A binder for the small ribosomal subunit protein uS9m from Pterygota faces a mixed chemical problem: the site combines aromatic and aliphatic side chains, which favor burial, with lysines and arginines, which need water or polar partners. All structures and reported effects here come from computation, not measurement.

Target: MTDWETLNKGKKINKAMKAYLERAKEHDEFMEKQQFEYKIGKRHLANMMGEDPETFTQKDVDRAIEYLFPSGIYDPAARPLMKPPEEVFPTRKAAEFDEAGRPFHFLFYTGSPNFYKLLYDIVENMQDLYRFDDKVRRKKAVPDPNASLNLDATLWVTKDHLEKLLVEKVSDLKYNNFIGAMDRLVALPYSYRHKEFIEKYRKSLSSQRFALEIPKPNYDENGRAYVTTYECLRKSARGVVTIRSPGTGKIIINGKDLTYFADIQPREQVLFPLIFTGMQNSVDVEATIEGGGYTGQSGAIRWGIAWGLRSFVDKDMLDKMHVAGLLTRDYRRRERKKPGQPGARKKSTWKKR

Starting binder: GFDFENMSDEEFIEEMEEFMSDVLDQLKDSLNEEILEDFREMFENMIEQFEDDDDDDDDHHDYFEEMFREALDFARVMMFLL

This is the structural model for those sequences.
């Protein structure tokens, strides 16, 4: 960047250069903010531990986090992540320019060089797999019989995550093309040869456990599949929700239709998981609910419907339901371990407890 | 083109635009419209840079010939996504 600016003072900026400079500025500002927040948090942690902030190392940070949030008492995933931003966020790749201010790499002119480099790498890996397959057919190579590629319990990174990895904006169409290319790569024979490349763009779902626990539907006398979700809980409300497929969209709550709830907001809560999955006319819902107010009751039923729909939707919809929070009980106070972590929640009310 | 060393700047641009058109036409069935537009912009940005560069400079034509050749090779690799 500075080399280009030095060589090209006063020249008009083309689209590709403008995009590059804007991305660099945005990323540098983001990293500066993250560095500032990290330094403040580190200094505060050192003071809490009675250590000198100026000599407090990352080892000391990690030890302090382990002390304050012991793994035997707290879920390790609930521990605060206090790592230098350089270790957490990708670094921006600076473009190189010649003395005349021209980029060394042609992809710079695309305005999205990291994305197209990624696509190129996918294709290159696919071509390598085809070449290896040809060698195996000609008996000039022997495949590793013990190697395998296991992608169970992982998904491709989200669009937002990919944008952070590339330090580029990625449209939905580009993201879909990336996903299609990666799916083709994984489907090829001997794809284990590029396991490290493939796994860079996979992430474990925090919801793996709920996917493995999806109930198998039971069948009634008429051959309709049904799933019953017990212990649908929200505040003081508790209930049981049964979903049957195929259905006509019939909803029965305590023997009544949606008019069981007099207000529109509880009715919308009940309908939302059905509309989200597109199954509002494909399944029948029967709920029995007791206790609490109507907001608690509608929330309990909403969760119960979402939980039961897991057995009737495909994997893509299941992941969307998880991301939308439909499969999470209302644990809005999923707090970091013991209270006393300043900055964990701004204006935190936990200190008043 | 066949003889880039003896081309005028106008002839060089004309050949590069013809190559761009041929490559984009070959790729239109394998890549979505947004990616095709990015490739069109890539070639247009290269042509713009060629026009803005001092053509009395040392390796003006050599640089852009190399850039267009690399872009063509990249596009051929992307055709594999068919």
């Amino acid at each position: 960047m500075t080399d280009w600016e030095t060589l090209n003072k006063g020249k008009k900026i083309n689209k590709a250069m403008k995009a590059y400079l804007e991305r660099a500025k945005e990323h540098d500002e983001f990293m500066e903010k993250q560095q500032f927040e990290y330094k403040i948090g580190k200094r505060h942690l050192a003071n809490m531990m009675g250590e000198d902030p100026e000599t407090f190392t990352q080892k000391d940070v990690d030890r302090a986090i382990e002390y304050l949030f012991p793994s035997g008492i707290y879920d390790p995933a609930a521990r605060p992540l206090m790592k230098p931003p350089e270790e957490v966020f990708p670094t921006r790749k600076a473009a190189e320019f010649d003395e005349a201010g021209r980029p060394f790499h042609f992809l710079f002119y695309t305005g999205s060089p990291n994305f197209y480099k990624l696509l190129y790498d996918i294709v290159e890996n696919m071509q390598d797999l085809y070449r290896f397959d040809d060698k195996v057919r000609r008996k000039k190579a022997v495949p590793d019989p013990n190697a395998s590629l296991n992608l169970d319990a992982t998904l491709w990174v989200t669009k937002d995550h990919l944008e952070k990895l590339l330090v580029e904006k990625v449209s939905d169409l580009k993201y879909n093309n990336f996903i299609g290319a990666m799916d083709r790569l994984v489907a090829l024979p001997y794809s284990y040869r590029h396991k490290e490349f493939i796994e860079k763009y996979r992430k474990s779902l925090s919801s793996q456990r709920f996917a493995l626990e999806i109930p198998k539907p039971n069948y009634d006398e008429n051959g309709r599949a049904y799933v019953t979700t017990y212990e649908c809980l929200r505040k003081s409300a508790r209930g049981v929700v049964t979903i049957r497929s195929p259905g006509t969209g019939k909803i029965i709550i305590n023997g009544k239709d949606l008019t069981y709830f007099a207000d529109i907001q509880p009715r919308e809560q009940v309908l939302f998981p059905l509309i989200f999955t597109g199954m509002q006319n494909s399944v029948d819902v029967e709920a029995t609910i007791e206790g609490g107010g109507y907001t608690g009751q509608s929330g309990a039923i909403r969760w119960g419907i979402a939980w039961g729909l897991r057995s009737f939707v495909d994997k893509d919809m299941l992941d969307k339901m998880h991301v939308a929070g439909l499969l999470t009980r209302d644990y809005r106070r999923r707090e970091r371990k013991k209270p006393g972590q300043p900055g964990a929640r701004k204006k935190s009310t936990w200190k008043k407890r | 083109g066949f003889d880039f060393e003896n081309m005028s700047d106008e002839e060089f641009i004309e050949e590069m635009e013809e190559f761009m058109s041929d490559v984009l036409d070959q790729l239109k069935d394998s890549l979505n419209e947004e990616i095709l537009e990015d490739f069109r912009e890539m070639f247009e940005n290269m042509i713009e840079q060629f026009e803005d560069d001092d053509d009395d400079d040392d390796d003006h034509h050599d640089y852009f010939e190399e850039m267009f050749r690399e872009a063509l090779d990249f596009a051929r690799v992307m055709m594999f996504l068919l």

Each variant alters the running best, initially this starting binder, whose second and third helices face the target.

Problem: Evaluate how E34K/N45D/D59L/L81K affects this binder compared with the running best.

Solution: It probably underperforms and is dropped. In helix 2, K34 loses the hydrogen bond to target S171, and D45 the one to the backbone of target Y109. In helix 3, L59 gives up a salt bridge to target R102, while K81 still lies against target V123. The lost polar contacts may together explain the decline.

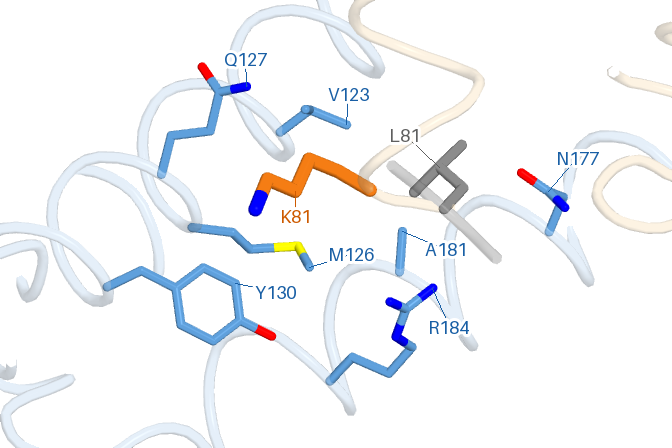
L81K near target V123, Q127 and R184, with the old side chain gray, the new one orange and target residues blue. In every panel, a dashed line is a polar contact in that particular model; only those that persist from model to model count as bonds in the text.

Problem: What happens to binding if we go with D38E/D53S/A71L?

Solution: Predicted binding gets weaker, so the start stays. The loop substitution D53S removes a salt bridge to target R102, a plausible cost. E38 keeps aspartate's links to target Y116 and K174, and L71 still touches target F106, but binder N45 loses its hydrogen bond to the target backbone.

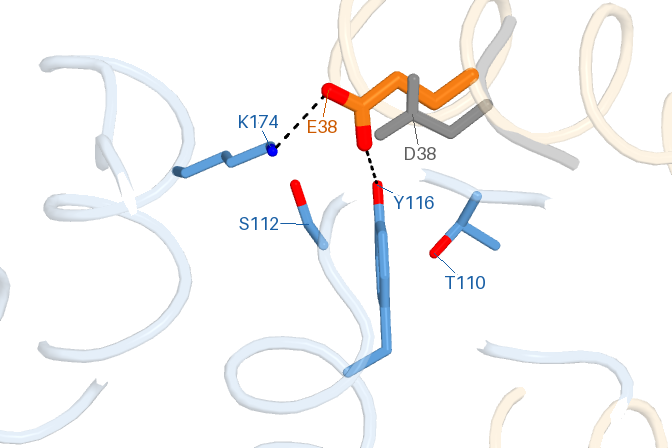
D38E with target Y116 and K174.

Problem: Tell me whether Q26E/N32D/F80Y affects how the binder is predicted to bind.

Solution: It doesn't appear to, and the variant is set aside. Position 26 in helix 1 has no lasting target contact. Loop residue D32 gains a hydrogen bond to target N177, while Y80, ending helix 3, keeps target V123 but loses M126 and Y130. Gain and loss may cancel.

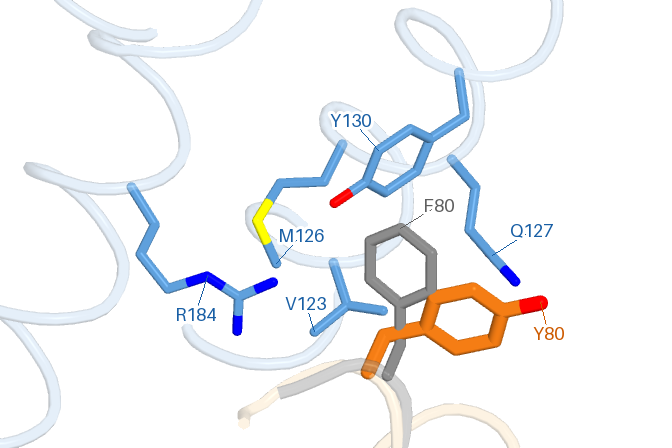
F80Y with target V123, M126 and Y130.

Problem: How does D38A/F74R/F80H compare with the running best?

Solution: It probably underperforms by a wide margin and is dropped. No reliable bound arrangement emerges, so only the old contacts offer clues. Alanine cannot reproduce D38's bonds to target Y116 and K174. Arginine brings charge where F74, in helix 3, nestles among target F106, L107, Y116 and Y120, and histidine makes position 80 more polar. Any of these could contribute.

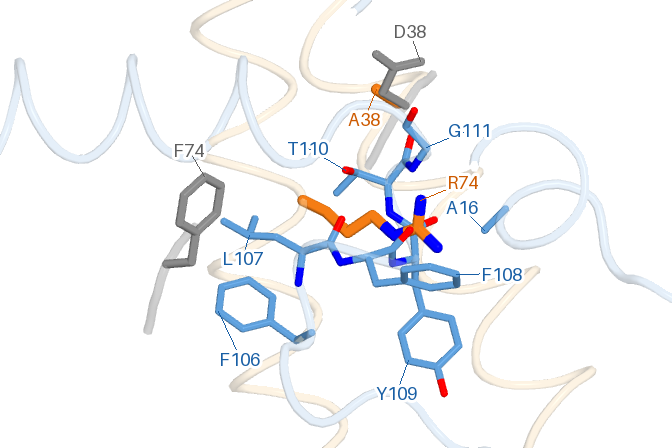
F74R and D38A, laid onto the earlier design's pose, near target F106, L107 and T110.

Problem: What happens to binding with F64Y/E70K/F80W?

Solution: It is predicted to improve, and this becomes the running best. All three lie in helix 3. Y64 stays against target R102 and K70 against target F106. W80 covers target V123, M126 and Y130, as phenylalanine does, while binder L81 and L82 newly reach target A181 and N177. The larger ring may seat the helix end better, though its share is not isolated.

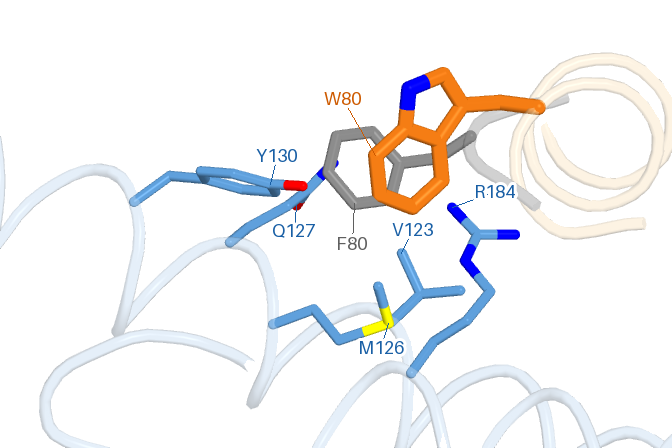
F80W with target V123, M126 and Y130.

Problem: Does M7L/N32D/H60A/V77M affect how the binder binds the target?

Solution: It seems to: predicted binding improves, and all four substitutions are carried forward. L7 lies away from the interface, A60 only grazes target R102, and D32 still touches target L173. In helix 3, flexible M77 may fit against target Y120 and V123 better than valine, and binder D53 recovers a salt bridge to target R102. The contacts single out no cause.

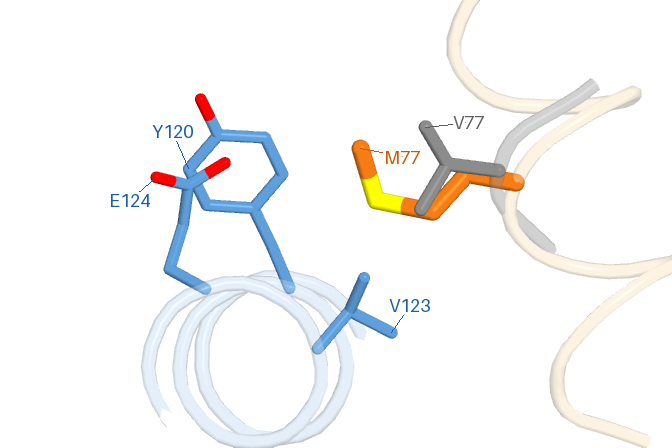
V77M with target Y120 and V123.

Problem: Evaluate D38E/D55P/A60L/F74I against the running best.

Solution: It probably underperforms and is discarded. I74 keeps target F106 and Y120 but loses L107 and Y116, suggesting that a smaller, branched side chain cannot span this hydrophobic patch. E38 preserves its partners, while P55 and L60 contribute little or no contact.

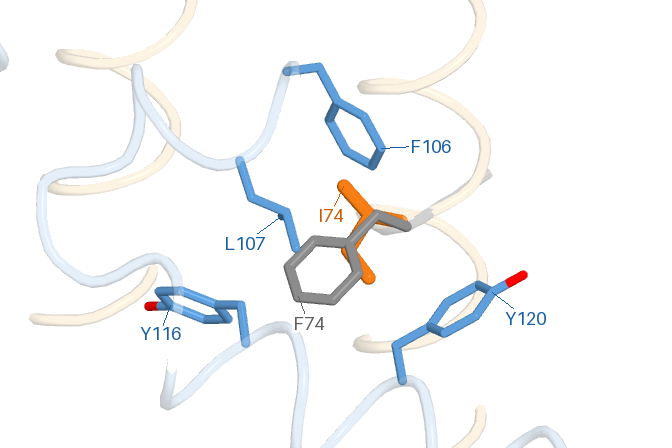
F74I with target F106, L107, Y116 and Y120, the old binder laid onto the new pose.

Problem: What happens if we go with E34Q/D38E/D54S/F74L?

Solution: Computed binding weakens, so the running best stands. L74 fails to reach target L107. E38 retains its polar bonds but no longer rests against target Y116, which binder I35 also leaves. Q34 keeps the hydrogen bond to target S171, and S54 loses only a glancing contact. Looser packing is a plausible cause.

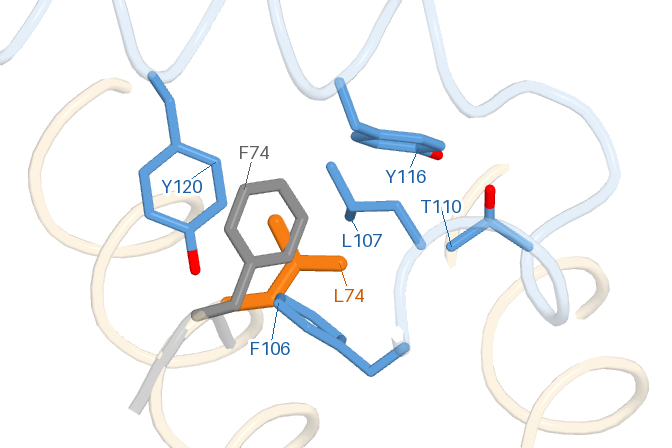
F74L with target F106, L107, Y116 and Y120.

Problem: Tell me whether E34K/Y63M/F74A affects binding.

Solution: It seems to: predicted binding weakens sharply, and the variant is dropped. A74 touches only target F106, probably leaving a cavity. In helix 3, M63 lacks the tyrosine hydroxyl and loses hydrogen bonds to target Y109 and the P103 backbone. K34 gives up the bond to target S171 and lies against the like-charged target K174.

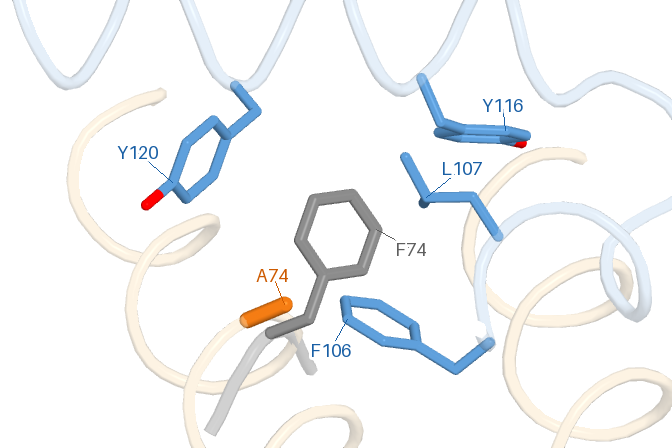
F74A with target F106, L107, Y116 and Y120.

Problem: How does M20R/E41D/Q49M measure up to the running best?

Solution: It probably matches it and is not kept. In helix 2, M49 trades hydrogen bonds with target N14 and Y109 for nonpolar contact with target P103 and Y109. D41 gains a salt bridge to target K15, perhaps compensating. R20 sits outside the interface.

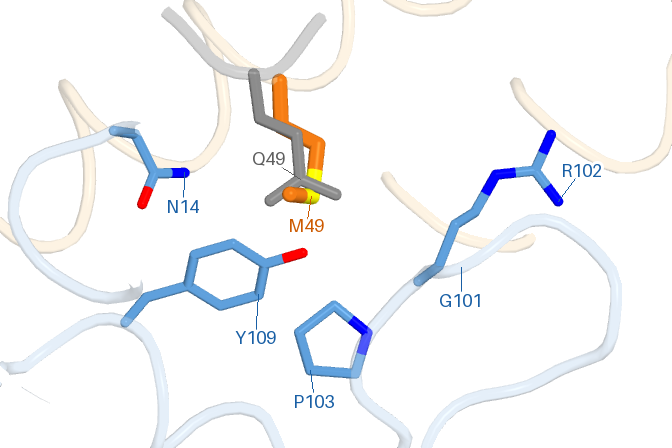
Q49M with target N14, P103 and Y109.

Problem: What happens to binding with E41D/E48D/Q49M?

Solution: Nothing really; the prediction is roughly unchanged, and the running best stays. D41 again pairs with target K15, while M49 rests on target N14 and Y109 without hydrogen bonding. D48 loses only a faint touch on target N14. This stretch of helix 2 apparently tolerates the exchange.

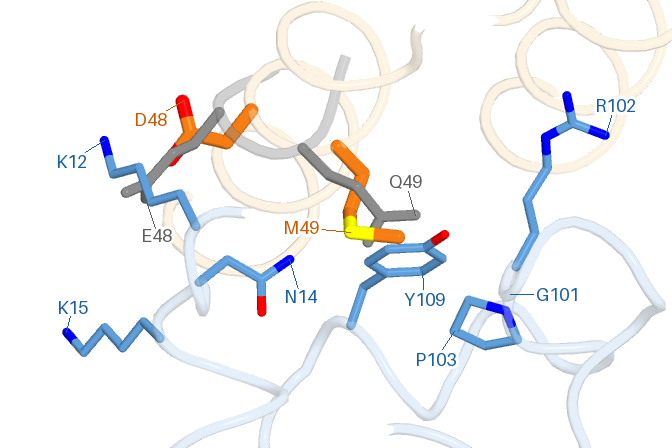
Q49M and E48D near target N14, K15 and Y109.

Problem: Does E15R/D59Y/L72I change predicted binding?

Solution: It doesn't appear to, so nothing is carried forward. None of these binder positions, in helices 1 and 3, holds a target contact before or after substitution, which probably explains why even a charge reversal is tolerated.

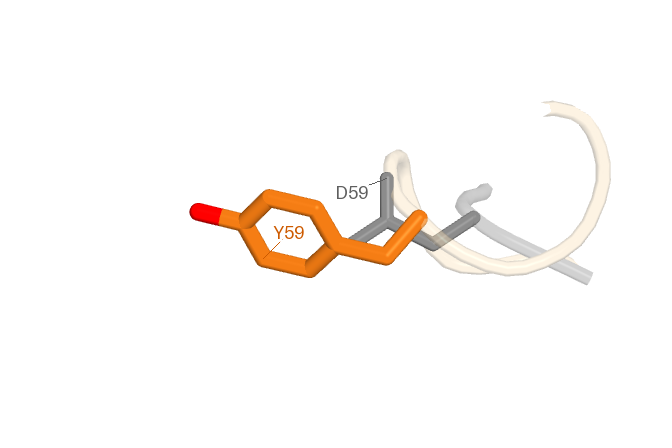
D59Y, with no target residue close enough to be drawn.

Problem: Evaluate how I35V/D52N/F74W compares with the running best.

Solution: It probably underperforms and is set aside. W74 gains target T110 but loses Y120, so a larger ring may fit this patch differently without fitting it better. In helix 2, the shorter V35 largely gives up isoleucine's packing on target Y116 and K174, while N52 settles against target K12. Either loss could matter.

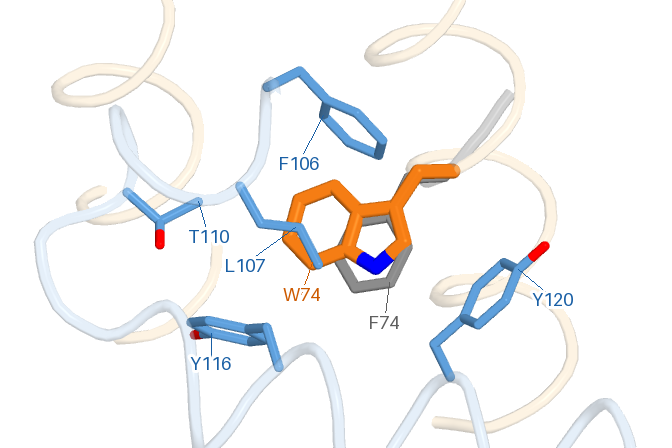
F74W with target F106, T110, Y116 and Y120.

Problem: What happens if we go with E48D/D57G/K70Q?

Solution: Predicted binding is about the same, and the running best remains. G57 loses a salt bridge to target R102, but binder D55 forms one, suggesting that the loop's acids can substitute for each other. Q70 touches target F106 as lysine does, and D48 makes no lasting contact.

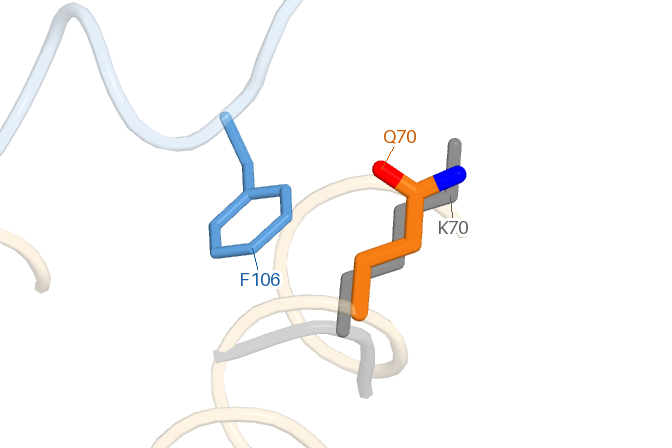
K70Q with target F106.

Problem: Tell me whether D38F/E41I/N45T/Q49K affects binding.

Solution: It seems to: modelled binding weakens greatly, and the variant is dropped. The binder shifts position. F38 meets target Y109 and T110 in place of aspartate's partners, Y116 and K174, and I41 touches target K12. T45 and K49 lose their hold on the target, including hydrogen bonds to Y109. These polar links probably help keep helix 2 in register.

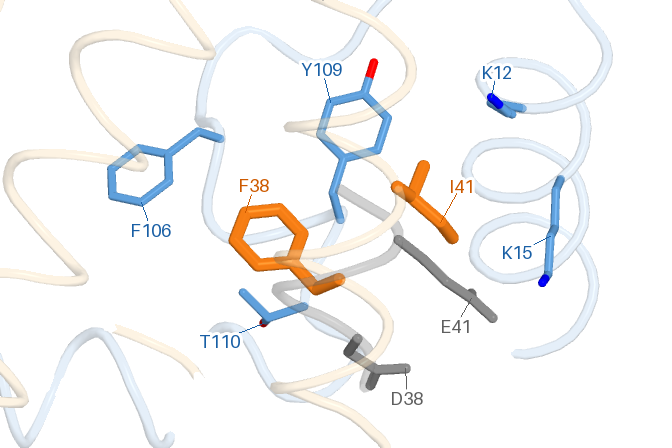
D38F and E41I near target K12, Y109 and T110, the old binder laid onto the new pose.

The best design overall combines F64Y/E70K/F80W with M7L/N32D/H60A/V77M. It is predicted to bind far better than the start, with a confidently modelled interface.

Final binder: GFDFENLSDEEFIEEMEEFMSDVLDQLKDSLDEEILEDFREMFENMIEQFEDDDDDDDDAHDYYEEMFRKALDFARMMMWLL

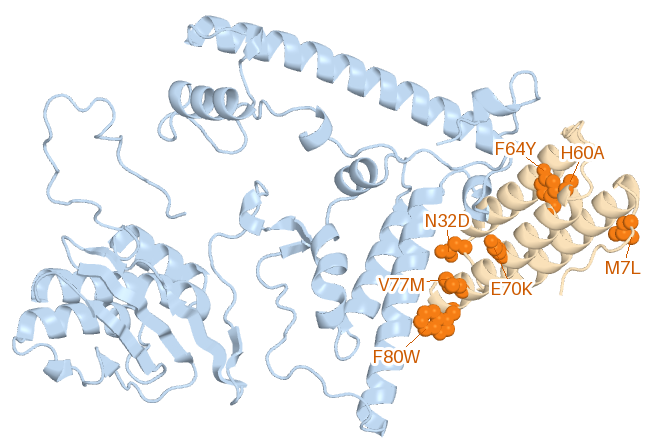
The whole final complex, with the target pale blue, the binder pale orange and side chains that differ from the start as orange spheres.

The predictions favor a hydrophobic face on binder helix 3, with F74 spanning target F106, L107, Y116 and Y120. Every variant replacing it fares worse, though always with other substitutions present. M77, W80 and L81 extend that face around target V123, and Y63 adds hydrogen bonds to target P103 and Y109.

On binder helix 2, they favor nonpolar I35, M42 and M46 alongside polar anchors: E34 or glutamine for target S171, D38 for target Y116 and K174, and N45 for the target Y109 backbone. Acidic loop residues suit target R102, while binder positions 41, 48, 49 and 70 look more tolerant. The predictions argue against shrinking, enlarging or charging binder position 74, putting lysine at 34, replacing the aspartate at 38, or stripping several polar anchors at once.